The target was bis(5'-nucleosyl)-tetraphosphatase (symmetrical) from Eubacteriales.

Target sequence: MYNEEYIMNSLELIMPEERFRHSVGVAQTAEKLALKYNADPDKARLAGLLHDVARDFDDNEMLARAKKAELQISEFGFAMPILLHGPIGAIMAGEEFGITDQEILNAIALHTVGSEYMSQLDKILFVADKIEPNRKFKNVDIIRQQVEMDLDLALISCFDESIRYALKIGCLLHPTSIKARNELLRVRGSFRK

Starting minibinder sequence: RRRFSDDDAEDFNFIFSFLRRAKKRARGSSSRREYRRLAFFILFLAFYLFKNGGLYELAALVR

Predicted starting complex, target first:
């Protein structure tokens, strides 16, 4: 059993106020989705609380932490160190917050770009991060409606939103996100030929 | 995996209070960056000492 009060107090002290409020929103949203989709709600809540613990490091700190942890950094991690906050956050969850559960750690690690192979918890955290009550982007309410009936449909929409945004601002598209999105469509048969 | 006693919770509360005071003193972008480094270091140290002994002594130093 992890000490959630210690985690909450610590996060409030190290996160900017808006980031902490978001993290609490993600924790609550992930817990509700876990109950709905038969995943562990306590694990979902903890993953949500901790998922952004590394989010606010600058590029130099992010790369330094990745190197100290001996993470393999792809060309995309060097080009966009912000993407490392998933894997770095998972390491910190283990080392600073005592999280030993690999499902929680994997969900945190994968929340930035996804994976072709996502557990139910991984999917829940990814979607909760996009739709928690403080999120206000244009299509968020559509995704909130989708997740009431179909987690994988909502997840596809989350990937689509991230891809649309990357194209709009001209940043790199991480190939794992594209592969993850395509795998969901392929398995569902819901793509145009 | 070590669980928190009432004494451990009290010791952590002194550490949290110390960091809350340091946070209030941190005005401006440079001071907030230094505060966050301090907070990460102190909380890492506190958790390490909780697991390995010495948390009380750290709490006493910041009391």
């Amino acid at each position: 059993m992890y000490n959630e009060e210690y985690i909450m107090n610590s996060l409030e002290l190290i996160m900017p106020e808006e980031r902490f409020r978001h993290s609490v929103g993600v924790a609550q949203t992930a817990e509700k989705l876990a109950l709905k989709y038969n995943a562990d709600p306590d694990k979902a809540r903890l993953a949500g609380l901790l998922h952004d613990v590394a989010r606010d490091f600058d590029d130099n700190e992010m790369l330094a932490r990745a190197k100290k942890a001996e993470l393999q950094i792809s060309e995309f991690g060097f080009a966009m160190p912000i993407l490392l906050h998933g894997p770095i956050g998972a390491i910190m969850a283990g080392e600073e917050f005592g999280i030993t559960d690999q499902e929680i750690l994997n969900a945190i690690a994968l929340h930035t770009v996804g994976s072709e192979y996502m557990s139910q918890l991984d999917k829940i955290l990814f979607v909760a991060d996009k739709i928690e009550p403080n999120r206000k982007f244009k299509n968020v309410d559509i995704i909130r409606q989708q997740v009431e009936m179909d987690l994988d449909l909502a997840l596809i929409s989350c990937f689509d939103e991230s891809i649309r945004y990357a194209l709009k601002i001209g940043c790199l598209l991480h190939p794992t996100s594209i592969k993850a999105r395509n795998e969901l469509l392929r398995v569902r048969g819901s793509f145009r030929k | 995996r070590r669980r928190f006693s009432d004494d451990d919770a009290e010791d952590f509360n002194f550490i949290f209070s110390f960091l809350r005071r340091a946070k209030k003193r941190a005005r401006g972008s440079s001071s907030r960056r230094e505060y966050r480094r301090l907070a990460f270091f102190i909380l890492f140290l506190a958790f390490y000492l909780f697991k390995n002994g010495g948390l009380y002594e750290l709490a006493a130093l910041v009391r």

All structures and binding outcomes described here were computed, and none was measured.

## Design 1: R1A and L43N

With R1A and L43N, predicted affinity fell far below that of the starting design. In the binder's second helix, Leu43 had rested against target Ser10; asparagine hydrogen-bonded to that serine and touched target Ile14. Binder residue 1 shifted from target Tyr2 to Met1. Burying an amide may have cost more than its hydrogen bond returned, although the substitutions were not separated.

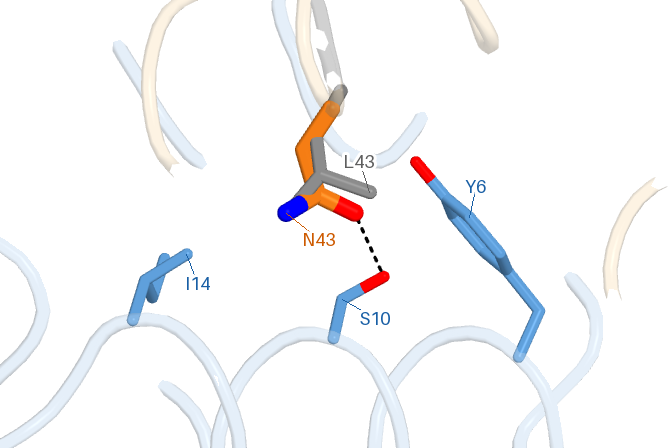
L43N near target Tyr6, Ser10 and Ile14, with the old side chain gray, the new one orange and target residues blue. Here and below, any dashes link polar atoms that lie close in one sampled model; the text counts only contacts that most of the models share.

## Design 2: L43H

L43H alone scored below the incumbent, still the starting design. Whereas leucine had simply packed against target Ser10, histidine hydrogen-bonded to Tyr6, Ser10 and the Glu96 backbone and reached Phe97. The added contacts brought no benefit, suggesting that this site preferred a nonpolar side chain.

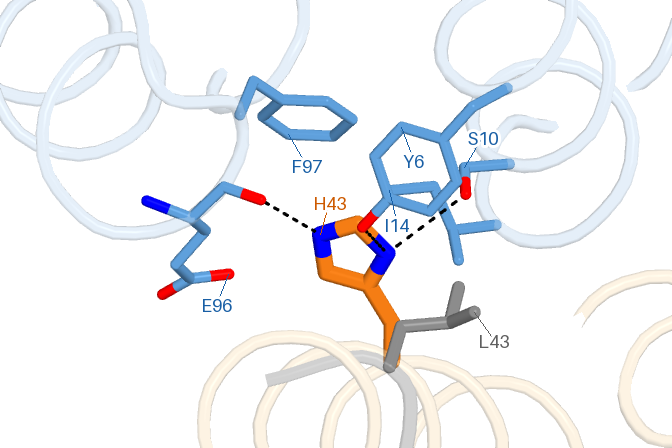
L43H among target Tyr6, Ser10, Ile14, Glu96 and Phe97.

## Design 3: F44H and Y48Q

The pair F44H and Y48Q came out ahead in the prediction and gave a new incumbent. Binder Phe44, in the second helix, had lain against target Glu96. Histidine kept that contact and added a hydrogen bond, plausibly a better match for a carboxylate. Binder Tyr48 had lacked a steady partner and Gln48 only grazed target Glu95, but either substitution could have contributed.

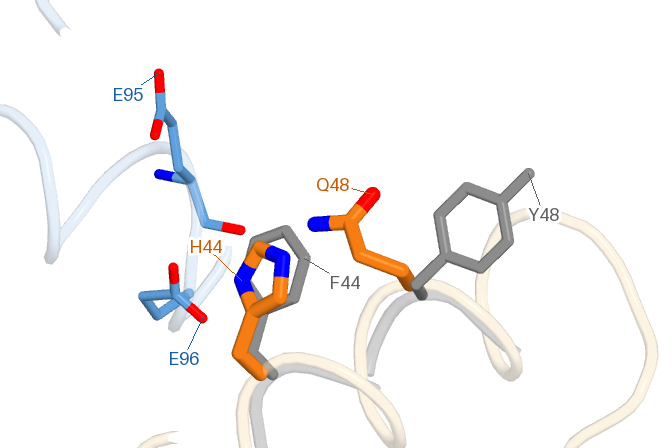
F44H and Y48Q beside target Glu95 and Glu96.

## Design 4: R2F and L19P

Computed binding went down sharply with R2F and L19P. Binder Arg2 had brushed target Met1, and Leu19, in the first helix, had packed against target Leu13. The variant could not be placed reliably on the target. Proline lacks a backbone amide hydrogen and probably disrupted the helix, though R2F may have shared the blame.

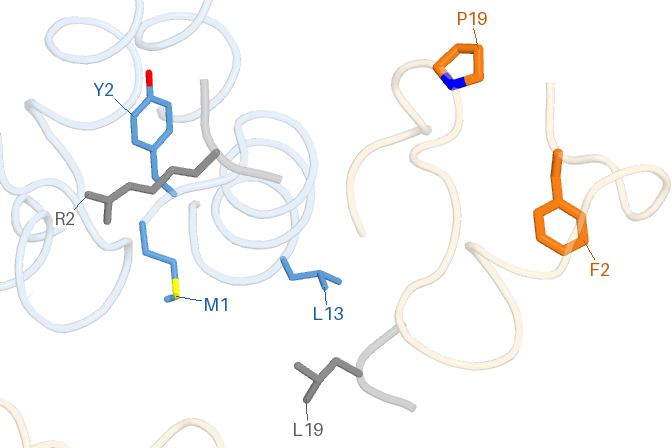
L19P and R2F laid onto the earlier design's pose, near target Met1, Tyr2 and Leu13.

## Design 5: R27K, H44F and F50R

Together, R27K, H44F and F50R underperformed the incumbent in silico by a wide margin. Restoring binder Phe44 removed the hydrogen bond to target Glu96, while Arg50 gave up the packing between Phe50 and target Met1. Binder loop residue 27 had no lasting contact in either form, so the two second-helix changes seemed the likelier causes.

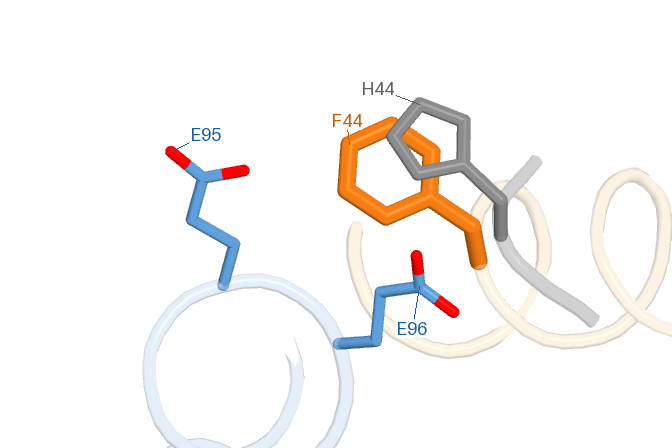
H44F beside target Glu95 and Glu96.

## Design 6: F50I

F50I by itself scored far below the incumbent. Isoleucine, although hydrophobic, did not keep binder Phe50's contact with target Met1. The ring may have supplied necessary reach or supported the binder's own fold; the lost contact alone hardly explained so large a decline.

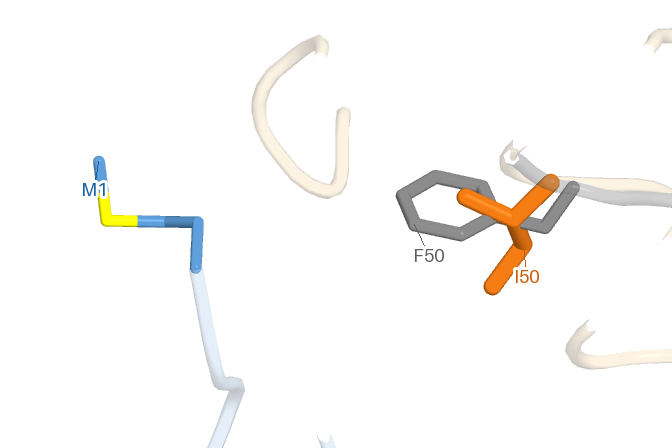
F50I near target Met1.

## Design 7: A9N

Predicted affinity increased with A9N, which was carried forward. Ala9, in the binder's first helix, had made no steady contact, whereas asparagine hydrogen-bonded to target Asn3. A longer side chain able to donate and accept hydrogen bonds apparently extended the interface without sacrificing existing packing.

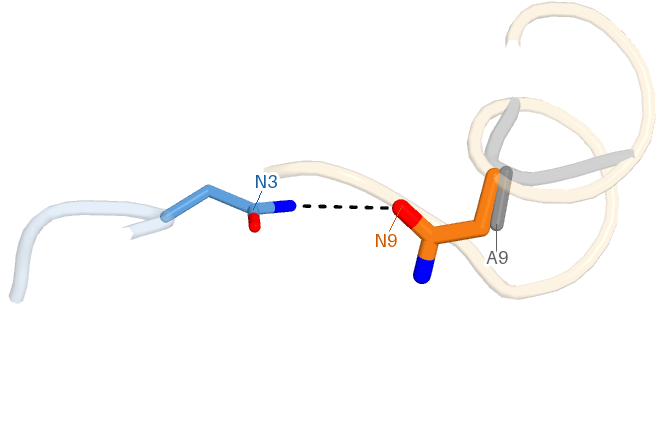
A9N next to target Asn3.

## Design 8: Y35W

The Y35W design came out far behind in the prediction. From the binder's second helix, Tyr35 had hydrogen-bonded to the backbone of target Leu13; tryptophan only skimmed that residue. A salt bridge appeared between binder Arg20 and target Glu12 but did not compensate. The bulkier indole probably fitted poorly in the space used by tyrosine.

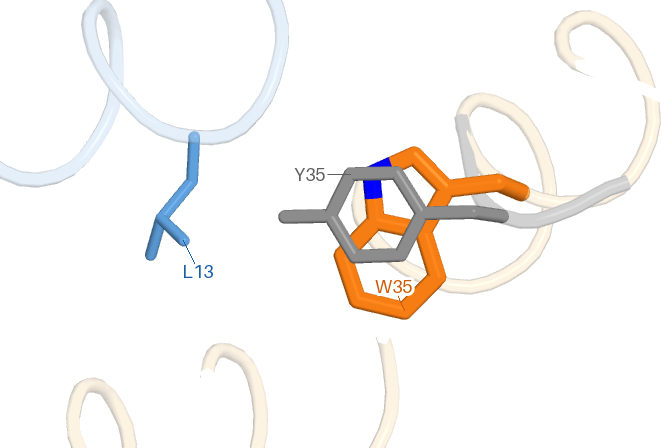
Y35W beside target Leu13.

## Design 9: R3I and A39Q

After R3I and A39Q, computed binding dropped steeply. Binder Ala39, in the second helix, had lightly touched target Leu13 and Ile14. Glutamine pressed against Leu13 and binder Arg36 met Ile14, but binder Tyr35 lost its hydrogen bond, hinting at local crowding. R3I also removed a faint contact with target Met1, leaving the cause uncertain.

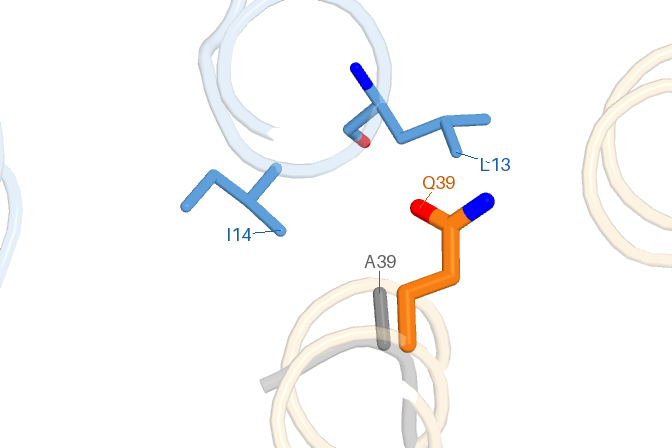
A39Q near target Leu13 and Ile14.

## Design 10: F14V, F18Y and F40R

The combination of F14V, F18Y and F40R outperformed the incumbent in silico and replaced it. Binder Phe40 had packed against target Ile14, Phe57 and Met92. Arginine retained Ile14 and Phe57, perhaps through its aliphatic stem, and binder Arg36 gained contact with Ile14. First-helix residues 14 and 18 had no steady target partners before or after. The contacts did not clearly explain the gain.

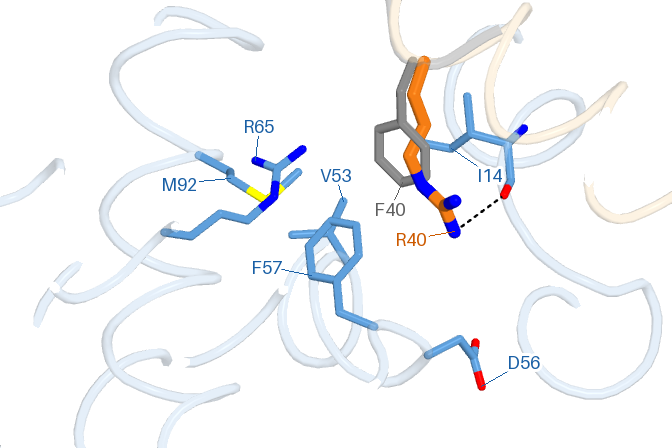
F40R among target Ile14, Val53, Asp56, Phe57, Arg65 and Met92.

## Design 11: F4W, Y35F and A60R

F4W, Y35F and A60R left predicted affinity about level and were not kept. Binder Trp4 preserved packing with target Asn3 and Tyr6, adding Tyr2 and a hydrogen bond to the Met1 backbone. Binder Phe35 still lay against target Leu13 but lacked the hydroxyl to bond with it, and third-helix residue 60 remained unengaged.

Elsewhere, binder Arg20 gained a salt bridge to target Glu12 and binder Ala39 packed against Leu13, while binder Lys23 and His44 released Glu12 and Glu96, respectively. Gains and losses may have cancelled.

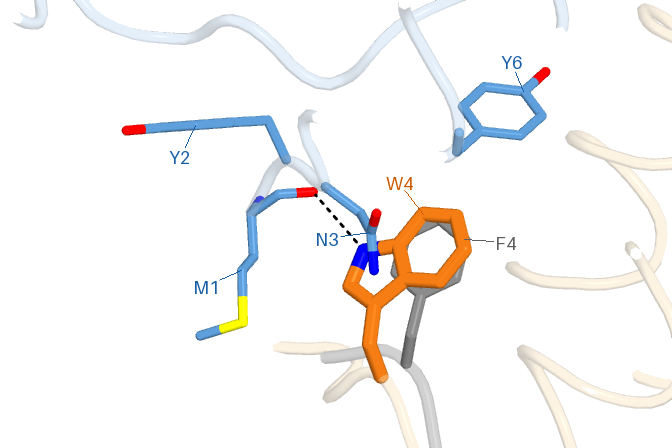
F4W near target Met1, Tyr2, Asn3 and Tyr6.

## Design 12: R2W

R2W scored roughly even with the incumbent, which stayed. In the binder's opening loop, Arg2 had no steady partner, and tryptophan merely brushed target Met1 and Gly98. Binder Lys23 lost its hydrogen bond to the target Glu12 backbone. The large ring seemingly buried too little surface to help.

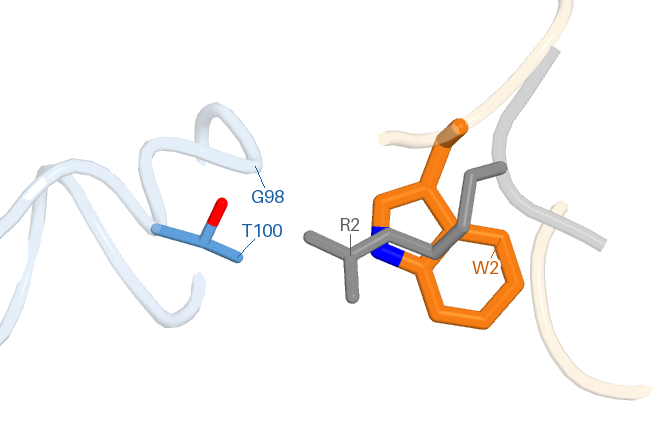
R2W near target Gly98 and Thr100.

## Design 13: F4M

Computed binding was essentially unchanged by F4M, and the incumbent kept Phe4. Methionine packed against target Asn3 and Tyr6 as phenylalanine had, suggesting that hydrophobic bulk sufficed at this loop position without an aromatic ring.

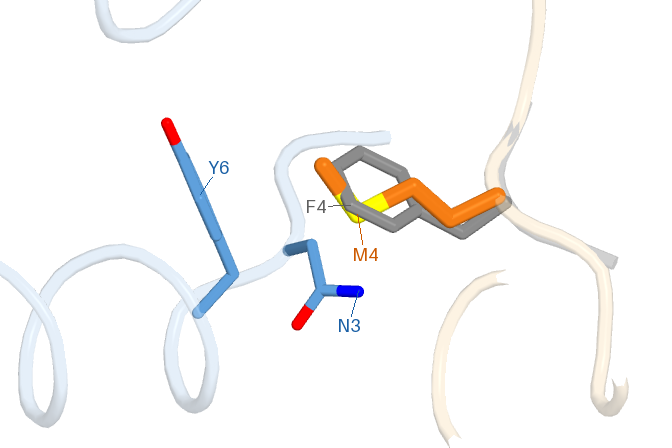
F4M beside target Asn3 and Tyr6.

## Design 14: R40F and H44F

The reversions R40F and H44F decreased predicted affinity. Binder Phe40 regained target Met92, but binder Arg36 left Ile14, and Phe44 could not hydrogen-bond to target Glu96. The result was consistent with a preference for polar groups here, without showing which position mattered more.

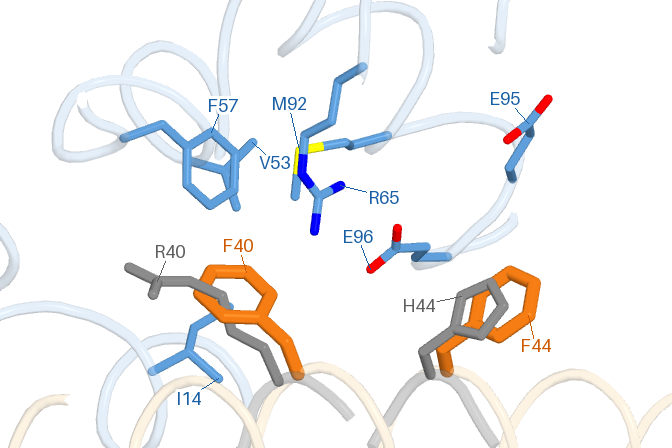
R40F and H44F with target residues including Ile14, Phe57, Met92 and Glu96.

## Design 15: F16I, R36M and L43T

A design carrying F16I, R36M and L43T greatly underperformed the incumbent in silico. In the binder's first helix, Ile16 kept target Asn9 and Leu13 but lost Tyr6, a contact that binder Phe47 also lost. Binder Met36 retained target Ile14 and exchanged Pro16 for Met15, while binder residue 43 moved from Ser10 to Ile14. Thinner aromatic packing around Tyr6 and another polar residue at 43 were both plausible causes.

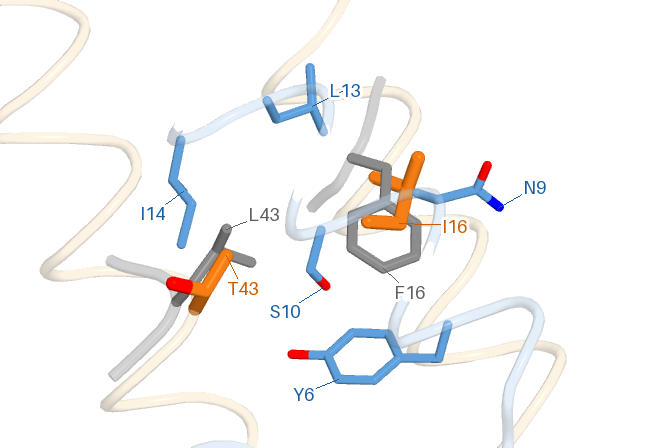
F16I and L43T among target Tyr6, Asn9, Ser10, Leu13 and Ile14.

## What the predictions favored

Design 10 was the best overall, scoring far above the start with a confidently predicted interface. It carried A9N, F14V, F18Y, F40R, F44H and Y48Q.

Final sequence: RRRFSDDDNEDFNVIFSYLRRAKKRARGSSSRREYRRLARFILHLAFQLFKNGGLYELAALVR

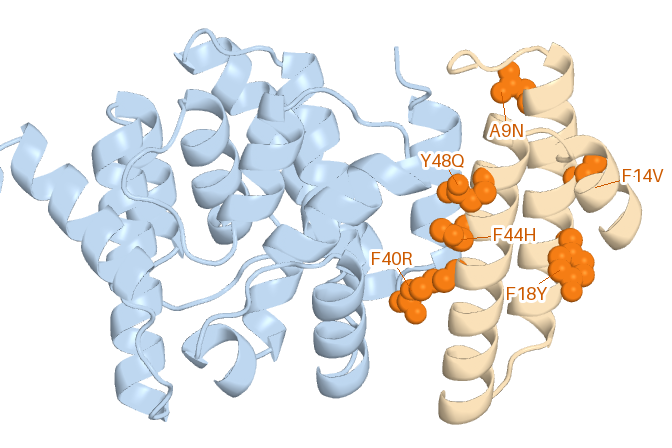
The final complex, with the target pale blue, the binder pale orange and side chains that differ from the start as orange spheres.

The predictions favored a hydrophobic center: binder Phe12, Phe16 and Phe47 around target Tyr6, binder Leu19 and Tyr35 against Leu13, and binder Leu43 over Ser10. Binder position 4 accepted phenylalanine or methionine, whereas position 50 did best with phenylalanine, despite not being among the final contacts.

Around that center, they favored polar binder side chains. Asn9, Arg20, Lys23 and His44 hydrogen-bonded to target Asn3, Asn9, the Glu12 backbone and Glu96, respectively, and binder Arg36 and Arg40 lay against target Ile14.

The predictions disfavored polar replacements for binder Leu43, tryptophan at 35 and isoleucine at 50. On the weaker evidence of combined substitutions, they also argued against proline at 19, glutamine at 39 and loss of the ring at 16.